We start with a 119-residue nanobody, all three of its CDR loops resting on a dihydrofolate reductase family protein from a Geminicoccaceae bacterium. The structures and outcomes we'll follow come from computed predictions, not measurements, and real binding may differ.

Here is the target: MNPRTTRFELLVVASADGFIGRRSGHNPSSWASPEEQHHFLASVDRADWSFMGRRTDEEAPREDRRRVIFSTSASGLDWCSPTRLRVDPRSTGIEAMIEAIGTRHPARNCLVLGGTRVHDWFLARALIDRVVLTIEPVRFGSGMPIVSNIGGEPDAVMRRLGFRRTDSRKLNAGGTRLETFEPAGSQRIDPDRSY

And here is the starting binder: QVQLVESGGGLVQAGGSLRLSCGASGTNDGFLIAGWYRQASGKQRELVASITSYGGTNYADSVKGRFTISRDNAKNTVYLQMNSLKPEDTAVYYCKAILFESGGLQDYWGQGTQVTVSS

The predicted pose of the binder on its target:
Amino acid sequence: MNPRTTRFELLVVASADGFIGRRSGHNPSSWASPEEQHHFLASVDRADWSFMGRRTDEEAPREDRRRVIFSTSASGLDWCSPTRLRVDPRSTGIEAMIEAIGTRHPARNCLVLGGTRVHDWFLARALIDRVVLTIEPVRFGSGMPIVSNIGGEPDAVMRRLGFRRTDSRKLNAGGTRLETFEPAGSQRIDPDRSY
Amino acid sequence: QVQLVESGGGLVQAGGSLRLSCGASGTNDGFLIAGWYRQASGKQRELVASITSYGGTNYADSVKGRFTISRDNAKNTVYLQMNSLKPEDTAVYYCKAILFESGGLQDYWGQGTQVTVSS
Repeated sequence: MNPRTTRFELLVVASADGFIGRRSGHNPSSWASPEEQHHFLASVDRADWSFMGRRTDEEAPREDRRRVIFSTSASGLDWCSPTRLRVDPRSTGIEAMIEAIGTRHPARNCLVLGGTRVHDWFLARALIDRVVLTIEPVRFGSGMPIVSNIGGEPDAVMRRLGFRRTDSRKLNAGGTRLETFEPAGSQRIDPDRSY
Repeated sequence: QVQLVESGGGLVQAGGSLRLSCGASGTNDGFLIAGWYRQASGKQRELVASITSYGGTNYADSVKGRFTISRDNAKNTVYLQMNSLKPEDTAVYYCKAILFESGGLQDYWGQGTQVTVSS
């Protein structure tokens, strides 16, 4: 199966200094703007499936949503309900996950939600096709990063990863911004060429 | 289990070129970040160049325009093309990779390869 048939969109809300929460479990519903929360819900409603960590699922359980839940306690492909699949990402690859959820509902447009370790898993495998990033005008000083080992303000993090911004707009008068990013494209650098 | 193996080091005259390679074995693929550091005798180890899974690059100012980092995902290999070499580039060059394994990111280092640039 060609994993490029399924599109993955990373959906993230971060502080201006690049944190998705002050600590593990600091749910965006407690600090993100109403406009971000509305955008988030609309995005989830449009997606075929949402991929997330166990903590994210437990903090906002929804039996009516289609979810793939990363959990190291899962045994194989562990269906908790008709629409909720638990999987250990250490032993199950993305192709097997897509095949499994595809037996229940099409898996063409999928979201990747938090947290940081789920972001790390997808980014290390270059599986993200698009990033939709909300930047709230707050600064945490420390907390959970968007991705491990690459810190800084959200735009700088995305550029350092190799994404380019394709859109930026304000969501409210308070300064919340919604930005979209795509991979900058593959450019082969000729190793014999002097620069 | 995971091993990084550098190659391509050696002795070269100033103005010359070398190409370093770093191959990973014992891994399930998936470099988040990979690259090179160098340590000259009596100095601190410093970043030379890095590349991410999406091809984002970062270079030390001292090597910009002369060195090029690249990645071959199919071979799980990272390359450093070093042109216009100077005696100041003499150092042990270490490959570093950050891989996603066993439910988390892990840092791996190679054993290093000597690059010596004669004047």

We number each chain sequentially, without an antibody scheme. In CDR1, L32 lies against target L123, A124 and V147. In CDR2, S53 and Y54 hydrogen-bond to the target's backbone. CDR3 covers the target's helical D120 and W121 and its loop residues S148 and N149. Each mutant is built on, and compared with, the best design so far, the incumbent.

We begin with I33V, Y54F and I98E. Both isoleucines touch target N149, while Y54 nestles against target F163 and P183 and bonds to the backbone of L127 and I128. This mutant is predicted to lose much of its affinity. No reliable pose emerges. Removing the tyrosine hydroxyl and putting a charge at 98 are both plausible causes.

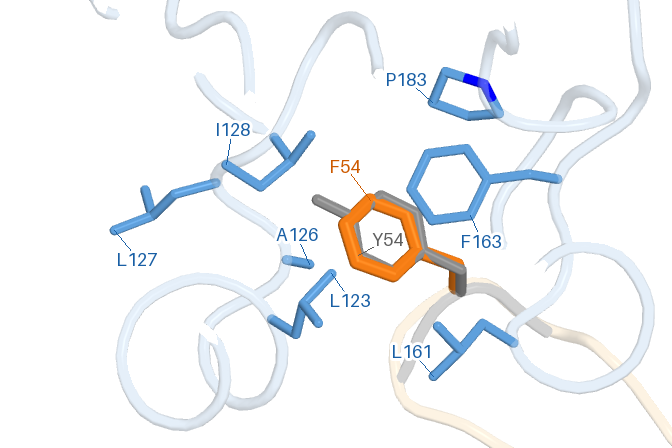
Y54F, old side chain gray and new orange, with target residues including L127, I128 and F163 in blue. Only one of the repeated predictions is pictured each time, with dashes for its possible hydrogen bonds; the discussion ignores those that don't recur across predictions.

Now take G56V with F100L. G56 grazes target R160, L161 and G162, and F100 leans on target D120 and W121. The pair leaves the predicted hold tighter, giving us a new incumbent. The pose shifts: V56 rests on target G162, L100 adds target A124, and binder D107 hydrogen-bonds to target N149, though binder T52 loses its hydrogen bond. Leucine may fit the helix better, or valine may fill a gap.

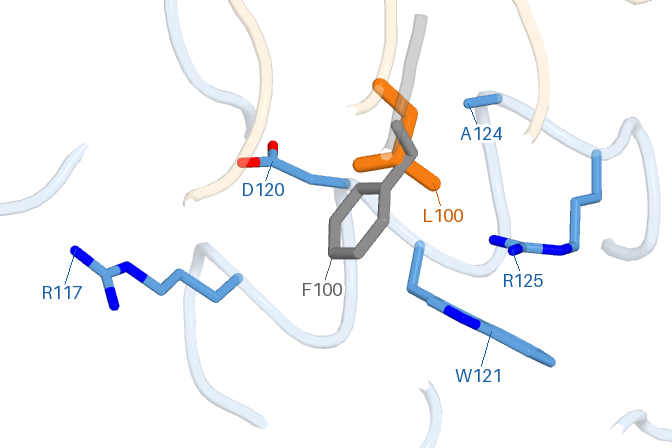
F100L beside target D120, W121 and A124.

Next come I98N, L100I and Q106Y. I98 contacts target N149, Q106 skims it, and L100 spans target D120, W121 and A124. When you put these in, predicted affinity falls sharply. The binder moves, N98 hardly reaches N149, I100 loses D120, and Y106 finds no lasting partner. A polar 98 and a differently branched 100 may both loosen the packing.

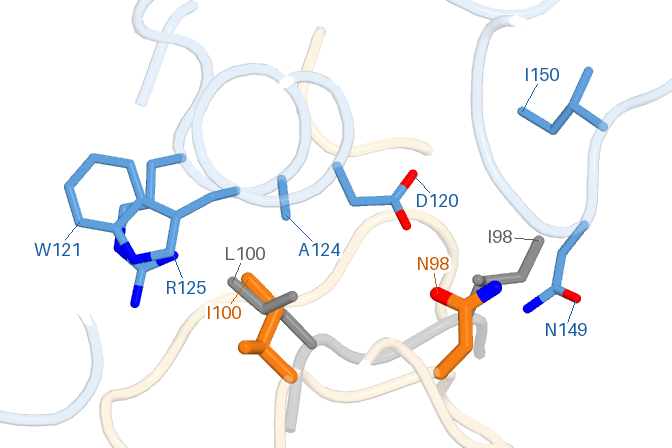
L100I and I98N with target D120, W121, A124 and N149.

Consider Y54R and I98V. Y54 sits among target A126, I128, F163 and P183, and I98 lies on target N149. If we make these edits, the binder is expected to bind far worse. It has no dependable pose, perhaps because flexible, charged arginine is a poor substitute for a ring in that largely nonpolar site.

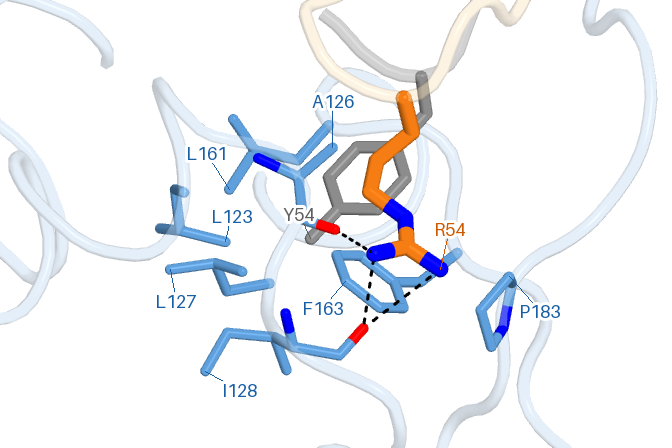
Y54R among target A126, I128, F163 and P183.

Y54E replaces the same ring, together with G55I, at a glycine that brushes target Q187 and Y195. This mutant loses a great deal of predicted affinity and cannot be placed with confidence. Burying a carboxylate would probably be costly, and isoleucine might crowd the turn.

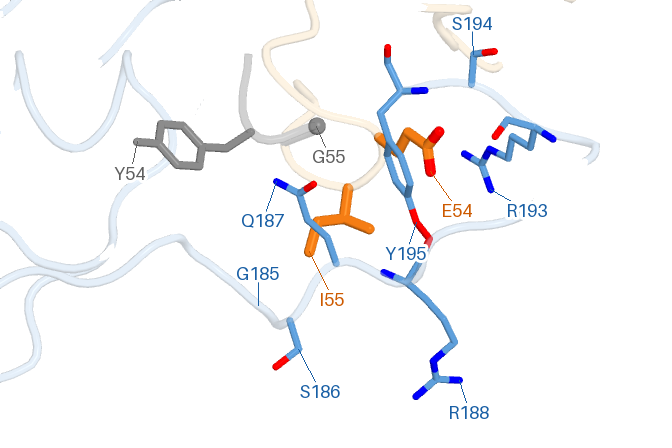
Y54E and G55I, laid onto the earlier design's pose, near target Q187, R193 and Y195.

Over in CDR1, we have D29L and G30I. D29 forms a salt bridge with target R125, and G30 just reaches target A124. These edits tighten the modelled hold, and both carry forward. L29 has no stable contact, but I30 lies against A124 and R125. Nonpolar packing along the helix may more than repay the lost salt bridge.

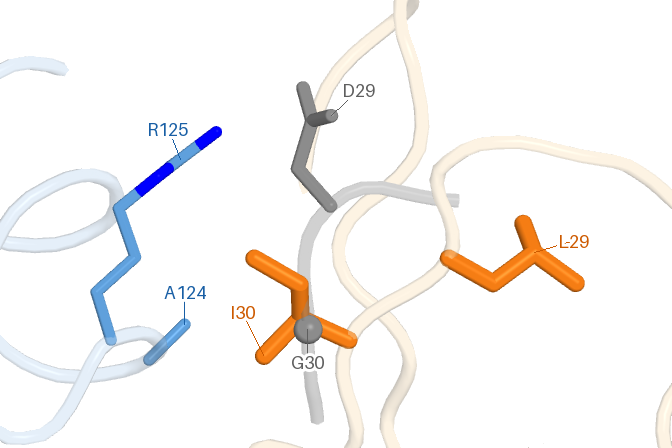
G30I and D29L beside target A124 and R125.

Q106N shortens a side chain that only skims target N149. When you put it in, predicted affinity holds, and the incumbent stays. N106 skims the same residue, so this position probably contributes little.

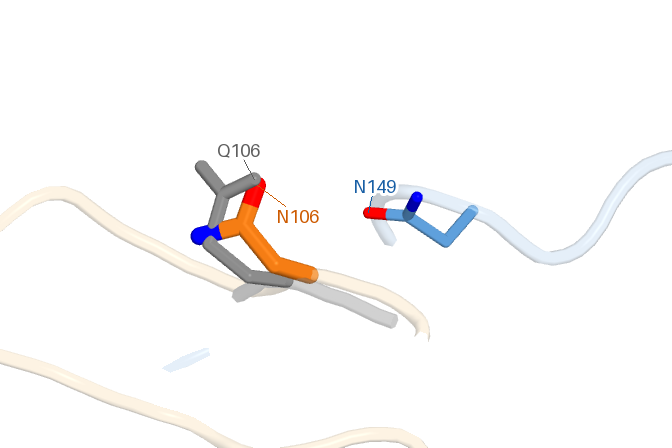
Q106N near target N149.

Now S53H, V56Q and L100Y. S53 bonds to the backbone of target L123, V56 touches target G162 and A184, and L100 rests on target A124. With these made, the binder is predicted to bind much worse. We get no trustworthy pose. All three side chains grow, so crowding is a reasonable guess, especially where serine sat so near the backbone.

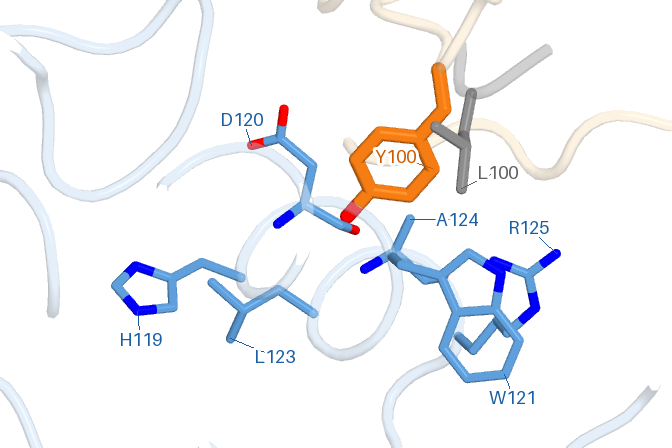
L100Y, laid onto the earlier design's pose, by target D120, W121 and A124.

What about V56L, L100P and L105F? The first two positions have the contacts we just saw, and L105 lies on target D120 and S148. This mutant is expected to lose affinity heavily. In a shifted pose, L56 keeps only G162, P100 disengages, and binder D107 loses its hydrogen bond. F105 does contact target D120, A124 and N149, but apparently that cannot compensate, and proline may distort CDR3.

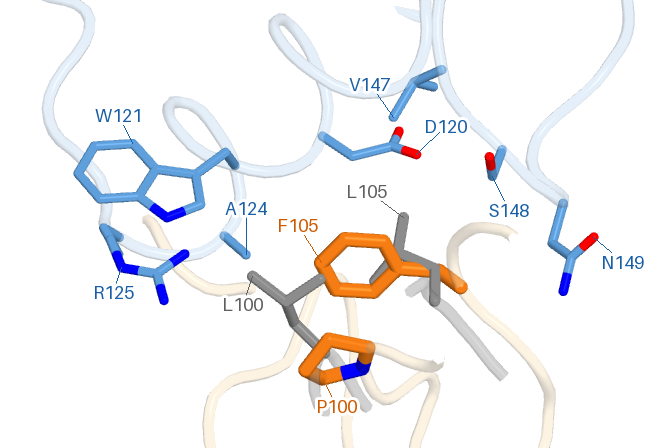
L105F and L100P with target D120, A124, S148 and N149.

Take I33M and D107Q. I33 leans on target R160, and D107 hydrogen-bonds to target N149. The pair leaves the computed hold looser. The binder shifts, and M33 adds target I150, while Q107 scarcely meets N149. The lost bond may matter, or methionine may nudge the binder out of place.

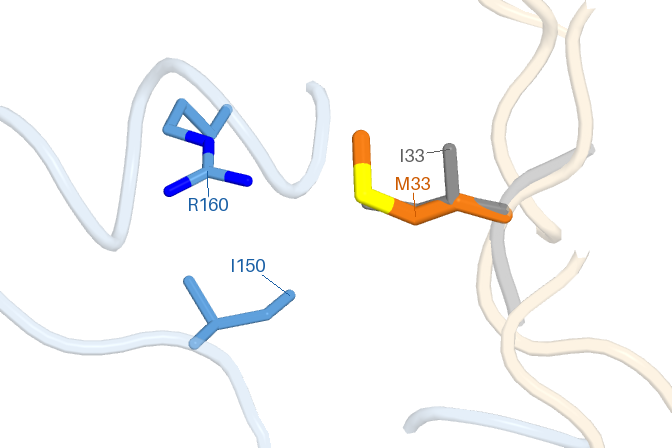
I33M beside target I150 and R160.

Within CDR3, we try I98L, L99I and G103L. I98 touches target I150, L99 has no regular partner, and G103 grazes target R117. When you put these in, predicted affinity rises, and this becomes the incumbent. L98 keeps I150, I99 stays unengaged, and L103 reaches target P89 and R90. The backbone of binder L105 now bonds to target N149 in place of binder D107. The new patch under L103 is a likely contributor, though no mutant isolates it.

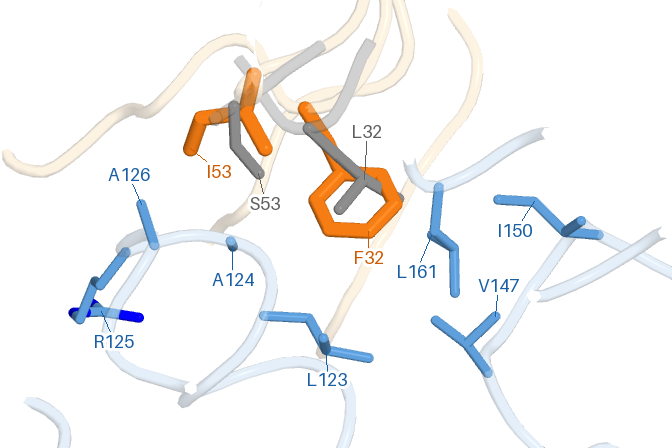
I98L and L99I near target N149 and I150.

Before that CDR3 mutant is adopted, the preceding incumbent is also tested with L32F, S53I and L100Q. L32 contacts target L123, A124 and L161, S53 bonds to L123, and L100 touches A124. If these are made, modelled binding is far worse, with no convincing pose. Extra bulk at 32 and 53 and the missing serine hydroxyl may keep the binder off the helix.

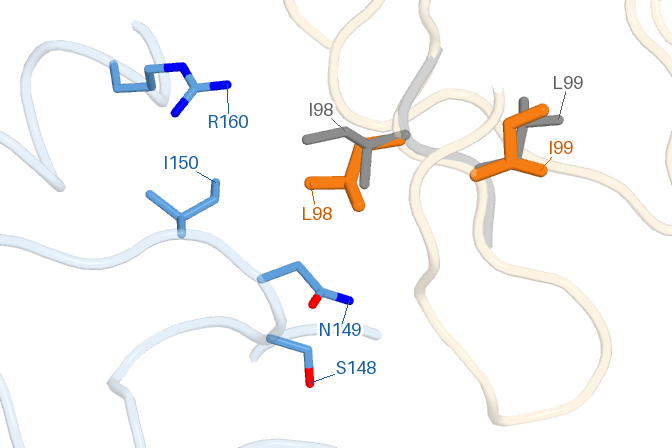
L32F and S53I with target L123, A124 and L161.

On the incumbent carrying L103, G104D changes a glycine with no consistent target contact. This mutant is predicted to gain affinity, and we keep it. D104 has no consistent contact either, so the contacts don't explain the gain. Replacing glycine might steady the loop.

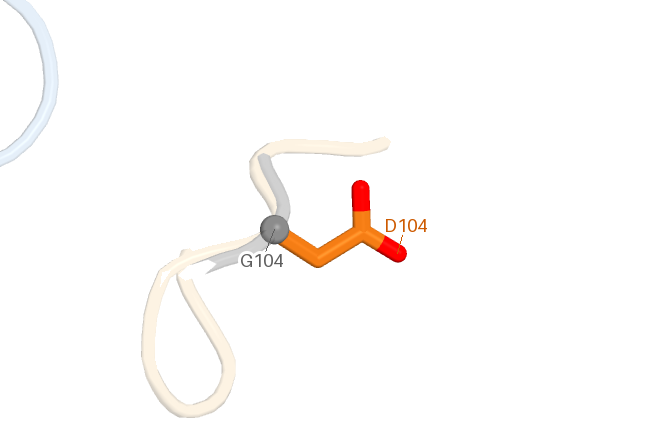
G104D, with no target residue close enough to draw.

G55D makes the same substitution in CDR2, where the glycine now brushes target I189. It leaves the predicted hold as it was, so the incumbent stands. D55 finds no partner and may simply face solvent.

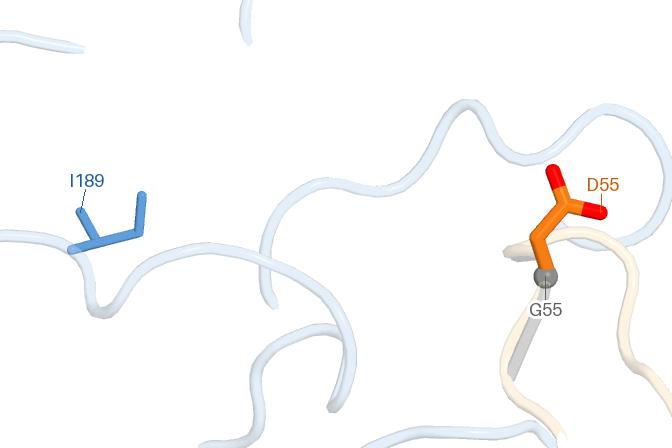
G55D near target I189.

G55T revisits that glycine, alongside D107E, whose aspartate now only grazes target N149. When you put both in, computed affinity holds, and neither is kept. Neither new side chain engages the target, which probably explains the tolerance, although the backbone of binder L103 gains a bond to target R117.

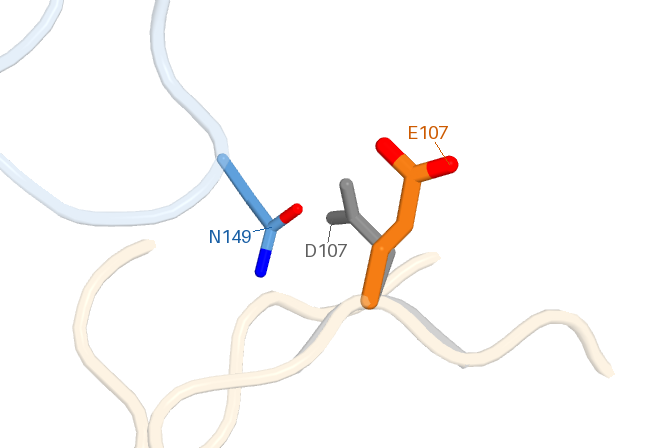
D107E near target N149.

L105M alters a leucine that lies on target D120 and S148 and bonds through its backbone to target N149. If we make it, the binder is expected to bind about equally well, and the incumbent remains. M105 keeps the packing without the bond, while binder L98 picks up N149, perhaps an even trade.

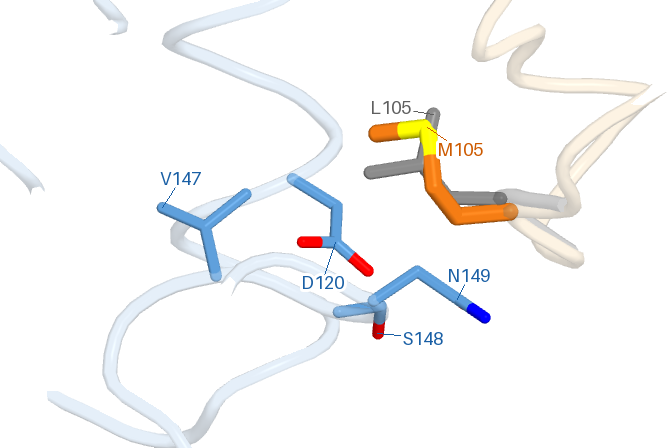
L105M with target D120, S148 and N149.

Our best design, then, carries D29L, G30I, G56V, I98L, L99I, F100L, G103L and G104D. It is predicted to bind far better than the start, with a confidently modelled interface.

Here is its sequence: QVQLVESGGGLVQAGGSLRLSCGASGTNLIFLIAGWYRQASGKQRELVASITSYGVTNYADSVKGRFTISRDNAKNTVYLQMNSLKPEDTAVYYCKALILESLDLQDYWGQGTQVTVSS

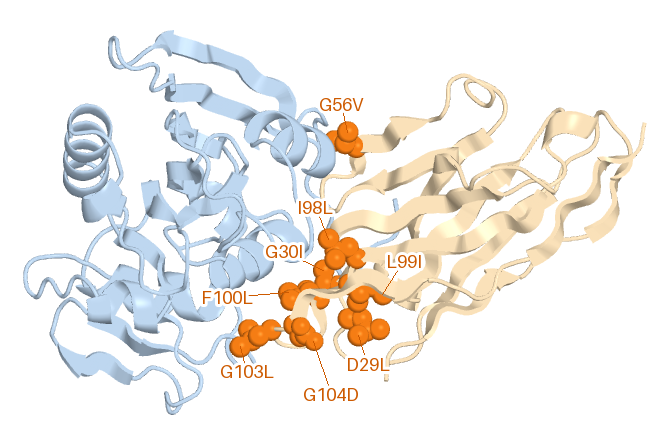
The final complex, target pale blue and binder pale orange, with side chains that differ from the start as orange spheres.

So what does this target want? The predictions favor aliphatic side chains at binder positions 30, 32 and 100, gathered around A124 on the target's helix. In CDR2, they favor a small hydrogen-bonding serine at 53, a tyrosine at 54 that both packs and bonds to target I128, and a compact valine at 56. In CDR3, they favor leucine at 98 against target I150, leucine at 103 against target P89 and R90, and leucine or methionine at 105. Binder positions 55, 106 and 107 tolerate some polar swaps, and aspartate helps at 104 for reasons unclear.

The predictions discourage replacing binder Y54, enlarging 32 or 53, making 98 polar, or moving away from leucine at 100. Those warnings all come from mutants with several edits, so each individual edit remains only a suspect.